Fitting a nanobody to the surface of a glyoxalase

This site on a glyoxalase posed a problem of mixed chemistry. Its strands carried aromatic and aliphatic side chains among glutamates and lysines, so a binder had to cover greasy surface while leaving charged groups with water or a polar partner.

Target sequence: MNRVTHFEIPSEHPEVSMKFFADVFGWKFEQFCEQQYWLAISGDESTPGINGAIMKPVERNQPVCNTINVQNLDETIQKIEKAGGKIVKPKFAIPSYGWLAFFMDTDGNCHGIVEEDKAAR

Starting nanobody sequence: QVQLQESGGGLVQAGGSLRLSCTTSGFTSSFSTSSWFRQAPGEEREFVGAIYRLSGSTDYADSVKGRFTISRDNAKNTFYLQMNSLKTEDTAVYYCAKDLVAIEMYFVESELYWGQGTQVTVSS

The predicted pose of the binder on its target:
């Protein structure tokens, strides 16, 4: 818990970017449904590392973003605000998966936080 | 294409045990929660249990807690439902399921994929 478990790499040219990471690092990719979003498998689950995604950006200059897995989202939100961070996308459910929020740290960098919860609605 | 296939269903006497397997194909993502559901005749499909991908923790419906156990073997792309101390009310078609989730600041979406189902019949 409290570790980065997902990364998001926006790319104006996802196919070129995916080829780059596949050629250099051996990453594998799987498109999520028919969306401009590709799951990135950075290595075998038995080895250290995290997986993520490459996607078409929604906004100009969209940055790389990391998502941190937490035990309790509400408690984490309170700690973030107390420590000088700012919630920029409030807590919402990913139905049957969990709860998600996005925040800015004290330097203005954006991060995600996720709590797994099958009962989320 | 993501495909899930259950196996291991059948007829068992009350008090007995049975192990179901769910094998996934076309599914390379480790972001998904693996879960089991069941449906008795004339009833709605109900949650049985899940194993969370990131934490590895498990969650169970009250009706099966302490009797059923979920496990996984990621090297075989397979997860399991071990059913012990079976009761006649456990009779149902059992379905495995996986969530696939896309997480991105401006776009978050999930898709639920189901197996075809396997019959479990518990006789008295």
């Amino acid at each position: 818990m409290n570790r980065v478990t997902h990364f998001e790499i926006p790319s104006e040219h996802p196919e070129v970017s995916m080829k780059f990471f596949a050629d250099v690092f051996g990453w594998k990719f799987e498109q999520f449904c028919e969306q401009q979003y590709w799951l990135a498998i950075s290595g075998d689950e038995s080895t250290p590392g995290i997986n993520g995604a490459i996607m078409k950006p929604v906004e100009r200059n969209q940055p790389v973003c990391n998502t941190i897995n937490v035990q309790n989202l509400d408690e984490t939100i309170q700690k973030i605000e107390k420590a000088g961070g700012k919630i920029v996308k409030p807590k919402f459910a990913i139905p049957s998966y969990g709860w998600l929020a996005f925040f800015m740290d004290t330097d203005g960098n954006c991060h995600g936080i996720v709590e797994e919860d099958k009962a989320a609605r | 294409q993501v495909q899930l296939q259950e196996s291991g269903g059948g007829l068992v006497q009350a008090g007995g045990s049975l192990r179901l397997s769910c094998t996934t194909s076309g599914f390379t993502s480790s972001f998904s929660t693996s879960s089991w559901f069941r449906q008795a005749p004339g009833e709605e499909r109900e949650f049985v249990g899940a194993i969370y991908r990131l934490s590895g923790s498990t969650d169970y419906a009250d009706s099966v807690k302490g009797r059923f156990t979920i496990s996984r073997d990621n090297a075989k792309n397979t997860f399991y439902l071990q059913m012990n101390s079976l009761k006649t009310e456990d009779t149902a078609v059992y379905y495995c399921a996986k969530d696939l989730v896309a997480i991105e600041m401006y776009f978050v979406e999930s898709e639920l994929y189901w197996g075809q189902g396997t019959q479990v019949t518990v006789s008295s």

All structures and outcomes described here were computed predictions, untested by experiment. Residues were numbered sequentially along each chain, without an antibody numbering scheme. Each round made one substitution in the best design so far, within the nanobody's binding loops, CDR1 to CDR3.

In round 1, Thr28Asn in CDR1 was predicted to weaken binding. The threonine's backbone had hydrogen-bonded to target Glu30, but the variant could not be placed reliably on the target. Since asparagine offers the same backbone groups, the cost may have come from a change in loop shape.

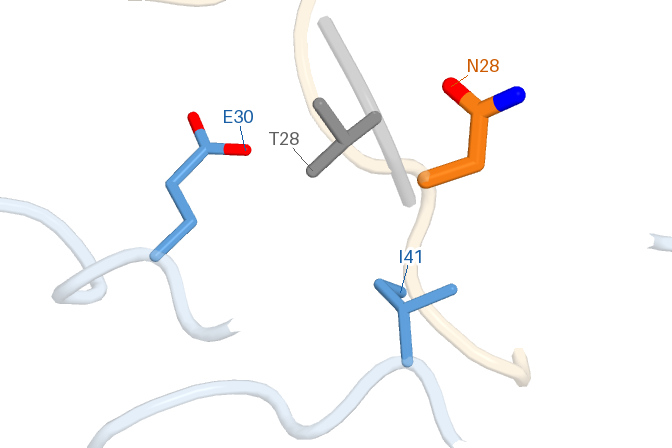
Thr28Asn near target Glu30 and Ile41, with the old side chain in gray, the new one in orange and target residues in blue. These views use one predicted model apiece and draw its polar contacts as dashes; the text counts only contacts that most of the models share.

In round 2, Ser55His in CDR2 was strongly disfavored by the calculation. Serine had hydrogen-bonded to target Glu116 through both backbone and side chain. No dependable arrangement emerged with histidine, whose ring was perhaps too large for this polar contact.

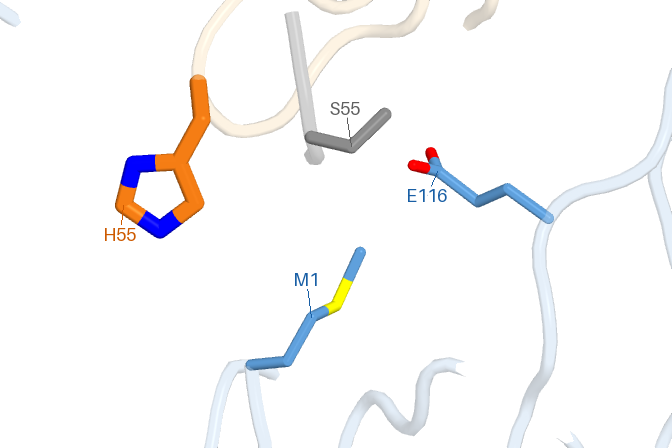
Ser55His beside target Met1 and Glu116.

Round 3 brought Leu100Asp in CDR3, which was predicted to strengthen binding greatly and was carried forward. Both residues lay against target Phe32. Elsewhere, binder Phe31 and Tyr52 engaged target Tyr97, and binder Phe107 reached target Tyr37, although CDR2 gave up some packing. The short, charged side chain may therefore have acted indirectly, by changing how the loops settled.

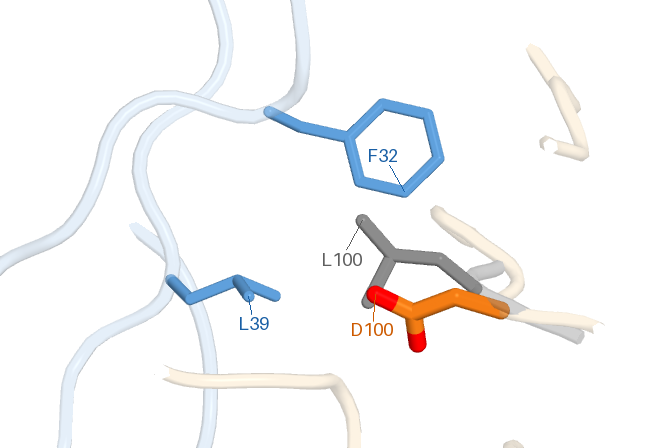
Leu100Asp beside target Phe32 and Leu39.

At the same position, Asp100Gln in round 4 was expected to hurt badly. Glutamine touched target Leu39 as well as Phe32, but CDR1 contacts shifted, and binder Phe27 lost target Lys28, Glu30 and Ile41. With leucine and glutamine both well behind aspartate, a short reach or a negative charge seemed to matter more than polarity alone.

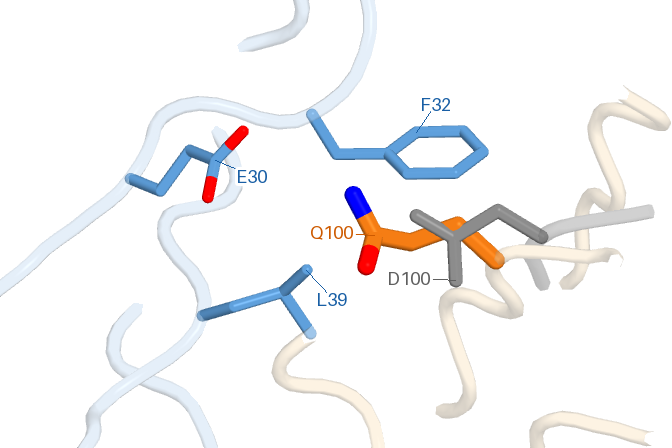
Asp100Gln with target Glu30, Phe32 and Leu39.

In round 5, Ser110Phe in CDR3 was predicted to be harmless, with no gain, and was not kept. Serine had only grazed target Phe32, whereas the ring rested on target Ile94 and Pro95. Binder Val108 lost its own contact with Ile94, suggesting that one hydrophobic contact had been traded for another.

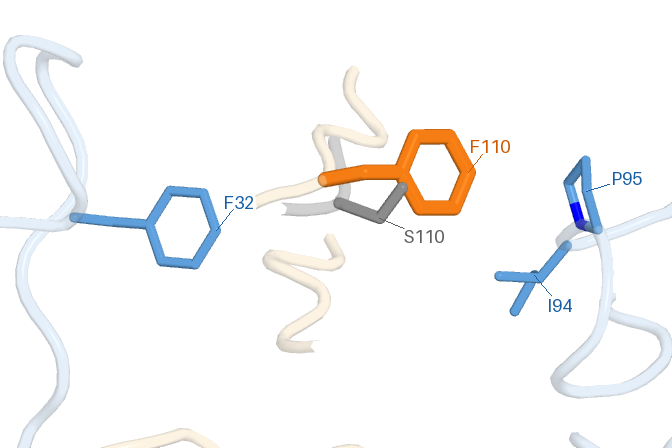
Ser110Phe with target Phe32, Ile94 and Pro95.

Tyr52Leu, in CDR2, was predicted to impair binding severely in round 6. Tyrosine had hydrogen-bonded to the target backbone at Tyr97, Asp117 and Lys118 while lying against Tyr97 and Glu116. The variant had no trustworthy placement, plausibly because leucine offers neither a hydroxyl nor a flat ring.

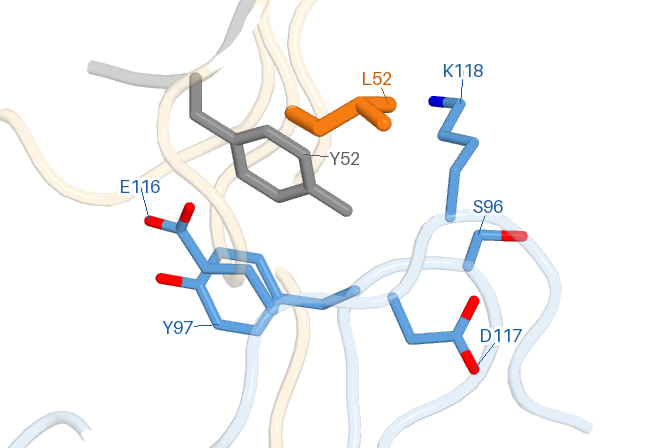
Tyr52Leu, overlaid on the earlier design's pose, with target Tyr97, Glu116, Asp117 and Lys118.

In round 7, the calculation strongly disfavored Ala102Pro in CDR3. Proline kept alanine's contacts with target Phe32 and Tyr37, but binder Glu104 exchanged hydrogen-bond partners and binder Phe107 lost target Gln35. Proline restricts the backbone and lacks an amide hydrogen, so it may have strained the loop.

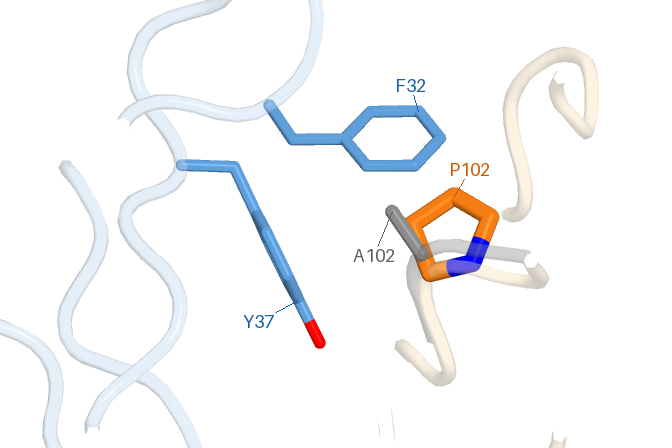
Ala102Pro beside target Phe32 and Tyr37.

Round 8 introduced Ser30Thr in CDR1, which was expected to help and joined Asp100 in the best design so far. Serine had brushed target Asn51 and Tyr97, and threonine added only a light touch on target Thr5. Farther away, binder Asp59 met target Lys118. These small changes did not clearly explain the gain.

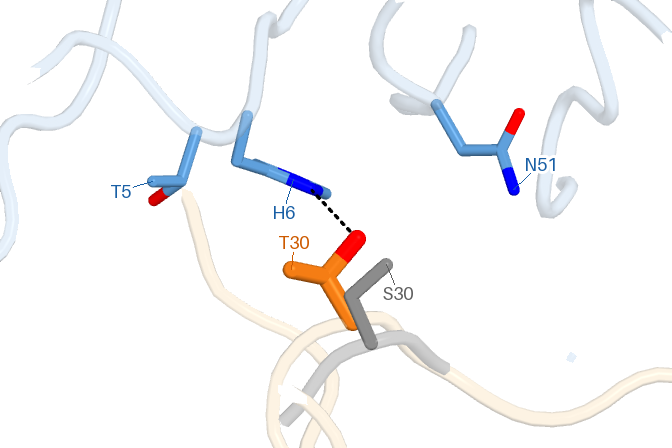
Ser30Thr near target Thr5, His6 and Asn51.

In round 9, Tyr106Phe in CDR3 was predicted to weaken binding sharply. Tyrosine had lain along target Val58, Glu59 and Gln62, with a hydrogen bond to Glu59. Removing only the hydroxyl left the complex uncertain, which suggested that this polar target loop needed a hydrogen-bonding partner.

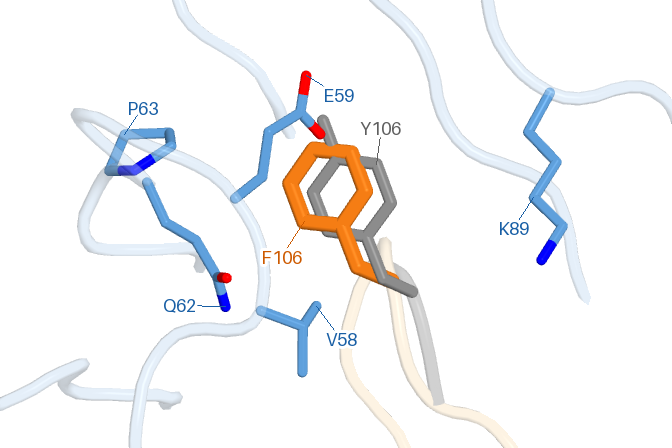
Tyr106Phe with target Val58, Glu59 and Gln62.

Tyr113Val, at the end of CDR3, was predicted to be very harmful in round 10. Tyrosine had scarcely reached target Cys33, and valine made no consistent contact, while binder Glu104 traded a hydrogen bond to target Gln62 for a backbone bond to target Glu8. The contacts explained little of so large a penalty; perhaps the ring supported the loop itself.

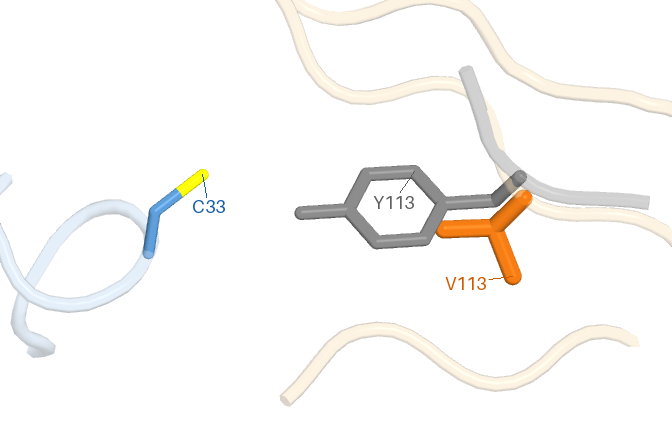
Tyr113Val near target Cys33.

In round 11, Glu111Pro in CDR3 was expected to hurt greatly. Glutamate had rested against target Phe32 and Cys33, and the variant found no reliable position. Proline's rigid backbone may have been incompatible with the path of the loop.

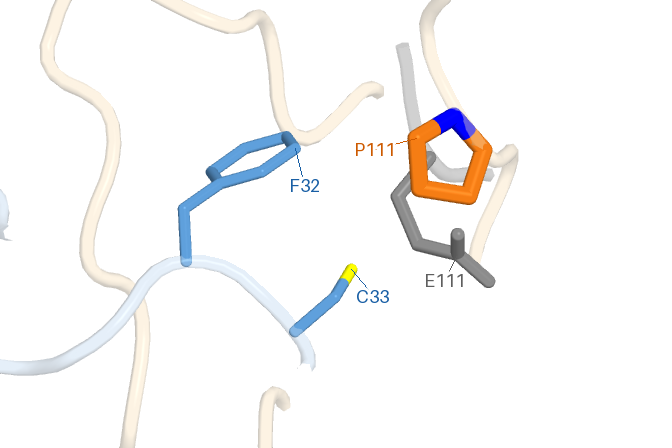
Glu111Pro, overlaid on the earlier design's pose, with target Phe32 and Cys33.

Round 12 returned to CDR2 with Ser55Phe, which was predicted to impair binding heavily. A phenyl ring could not reproduce serine's hydrogen bond to target Glu116, and the modelled placement was again uncertain. Together with histidine, this pointed to a position suited to a small hydrogen-bond donor.

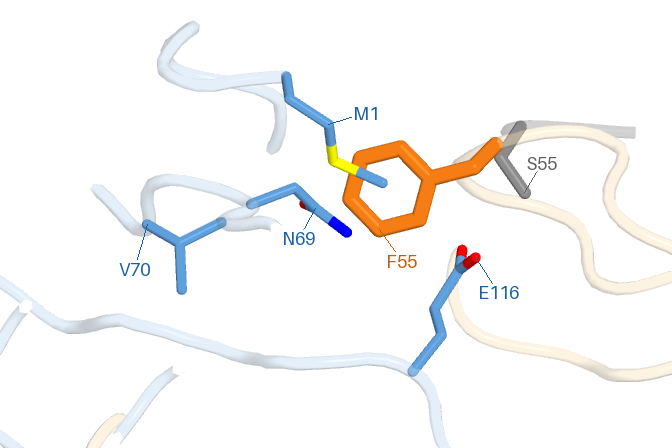
Ser55Phe with target Met1, Asn69, Val70 and Glu116.

In round 13, Tyr106Asn was predicted to leave binding about unchanged, so tyrosine stayed. Asparagine kept contact with target Val58 and replaced the bond to target Glu59 with hydrogen bonds to Gln62 and Lys89. Set beside phenylalanine, it implied that hydrogen bonding mattered more here than an aromatic ring.

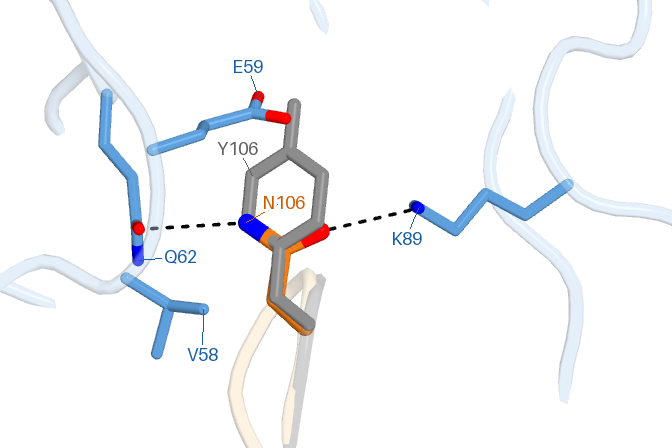
Tyr106Asn with target Val58, Glu59, Gln62 and Lys89.

Phe27Asn in CDR1 was disfavored by the calculation in round 14. Phenylalanine had covered target Lys28, Phe29, Glu30 and Ile41. Asparagine retained only the latter two, though it hydrogen-bonded to Glu30, and binder Tyr52 lost its bond to target Tyr97. The new polar contacts apparently did not repay the loss of broad packing across these strands.

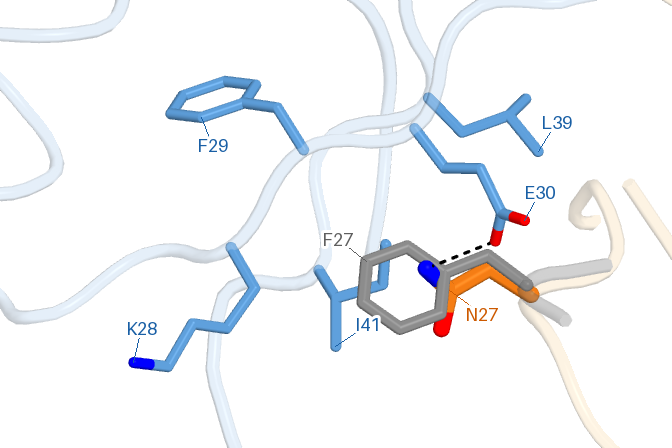
Phe27Asn with target Lys28, Phe29, Glu30 and Ile41.

In round 15, Glu104Ser in CDR3 was predicted to improve binding and was retained. Glutamate had touched target Tyr37 and Met55 and hydrogen-bonded to target Gln62, but it had also pressed against target Glu8, another acid. Serine gave up that packing and hydrogen-bonded to Glu8 instead. The likely benefit was that a neutral donor replaced a repelling charge.

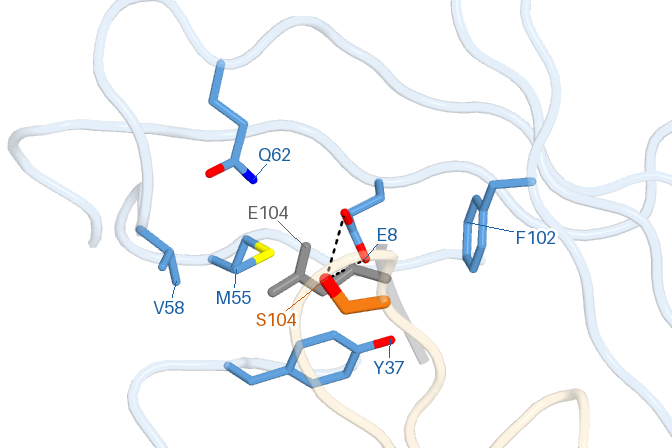
Glu104Ser with target Glu8, Tyr37, Met55 and Gln62.

Ser29Thr in CDR1 was expected neither to help nor to hurt in round 16, and was set aside. Threonine kept serine's contact with target Leu39 and added target Phe32, but binder Asp100 lost its contact with that ring. The changes may have cancelled.

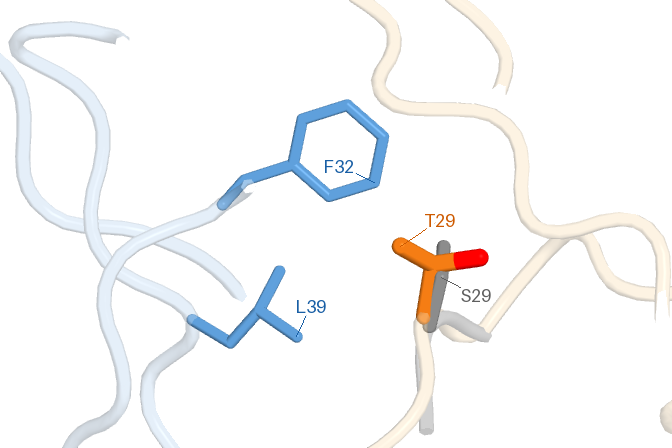
Ser29Thr beside target Phe32 and Leu39.

In round 17, Glu111Phe was predicted to be roughly neutral, and glutamate remained. Both side chains leaned on target Cys33. Tolerance of such different residues supported the inference that proline's penalty here arose from the backbone.

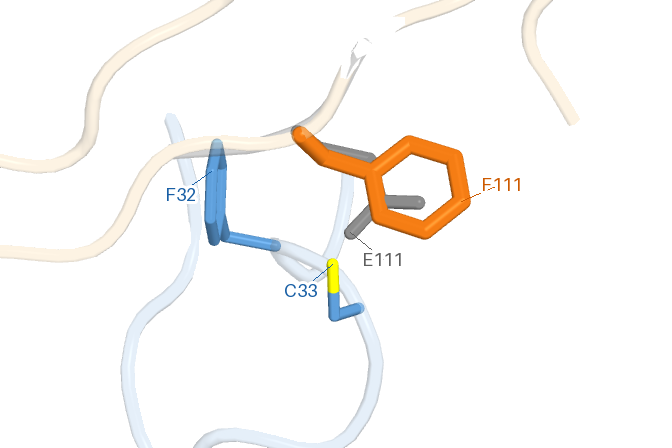
Glu111Phe beside target Phe32 and Cys33.

In round 18, Ser104Tyr was predicted to weaken binding greatly. The hydrogen bond to target Glu8 disappeared as tyrosine bonded to target Gln35 and lay on Tyr37. Binder Ile103, Tyr106 and Phe107 lost contacts with target Ile94, Gln62 and Tyr37, respectively, so the bulky ring probably displaced its neighbors.

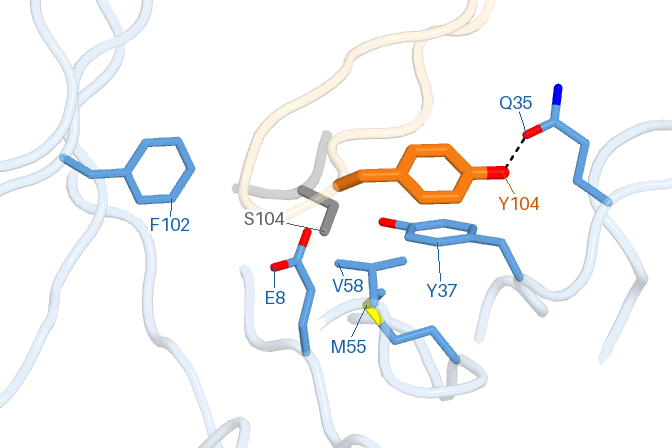
Ser104Tyr with target Glu8, Gln35 and Tyr37.

The best design overall carried Ser30Thr/Leu100Asp/Glu104Ser. It was strongly favored over the start, and its interface was modelled with confidence.

Final sequence: QVQLQESGGGLVQAGGSLRLSCTTSGFTSTFSTSSWFRQAPGEEREFVGAIYRLSGSTDYADSVKGRFTISRDNAKNTFYLQMNSLKTEDTAVYYCAKDDVAISMYFVESELYWGQGTQVTVSS

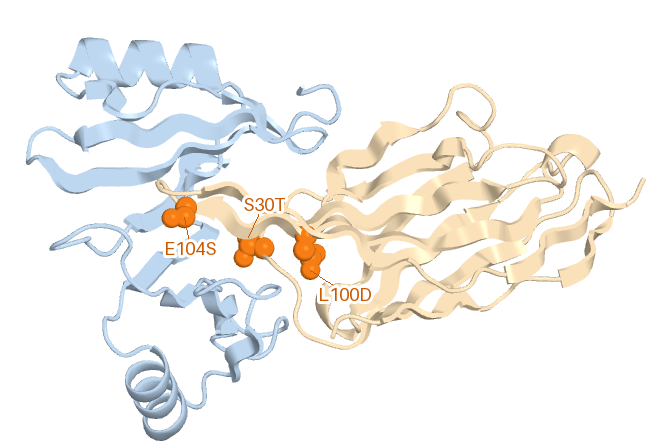
The whole final complex, with the target in pale blue, the binder in pale orange and the side chains of Ser30Thr/Leu100Asp/Glu104Ser as orange spheres.

Taken together, the predictions favored hydrophobic cover for the target's strands, with well-placed hydrogen-bond donors beside its glutamates. Binder Phe27 supplied cover near target Ile41. Binder Val101, Ile103, Met105 and Val108 covered the region around target Phe92, Ile94, Tyr97, Leu100 and Phe102, although these binder positions were never varied.

The favored polar partners were binder Tyr52 for the target backbone, small serines at binder positions 55 and 104 for target Glu116 and Glu8, and tyrosine or asparagine at binder position 106. Aspartate at binder position 100 and threonine at 30 were preferred for less evident reasons, while extra bulk at 29, 110 or 111 brought no predicted gain. The calculation argued against rings at 55 or 104, an acid facing target Glu8, proline at 102 or 111, asparagine at 27 or 28, and replacing the binder's tyrosines at 52, 106 or 113 with purely nonpolar side chains.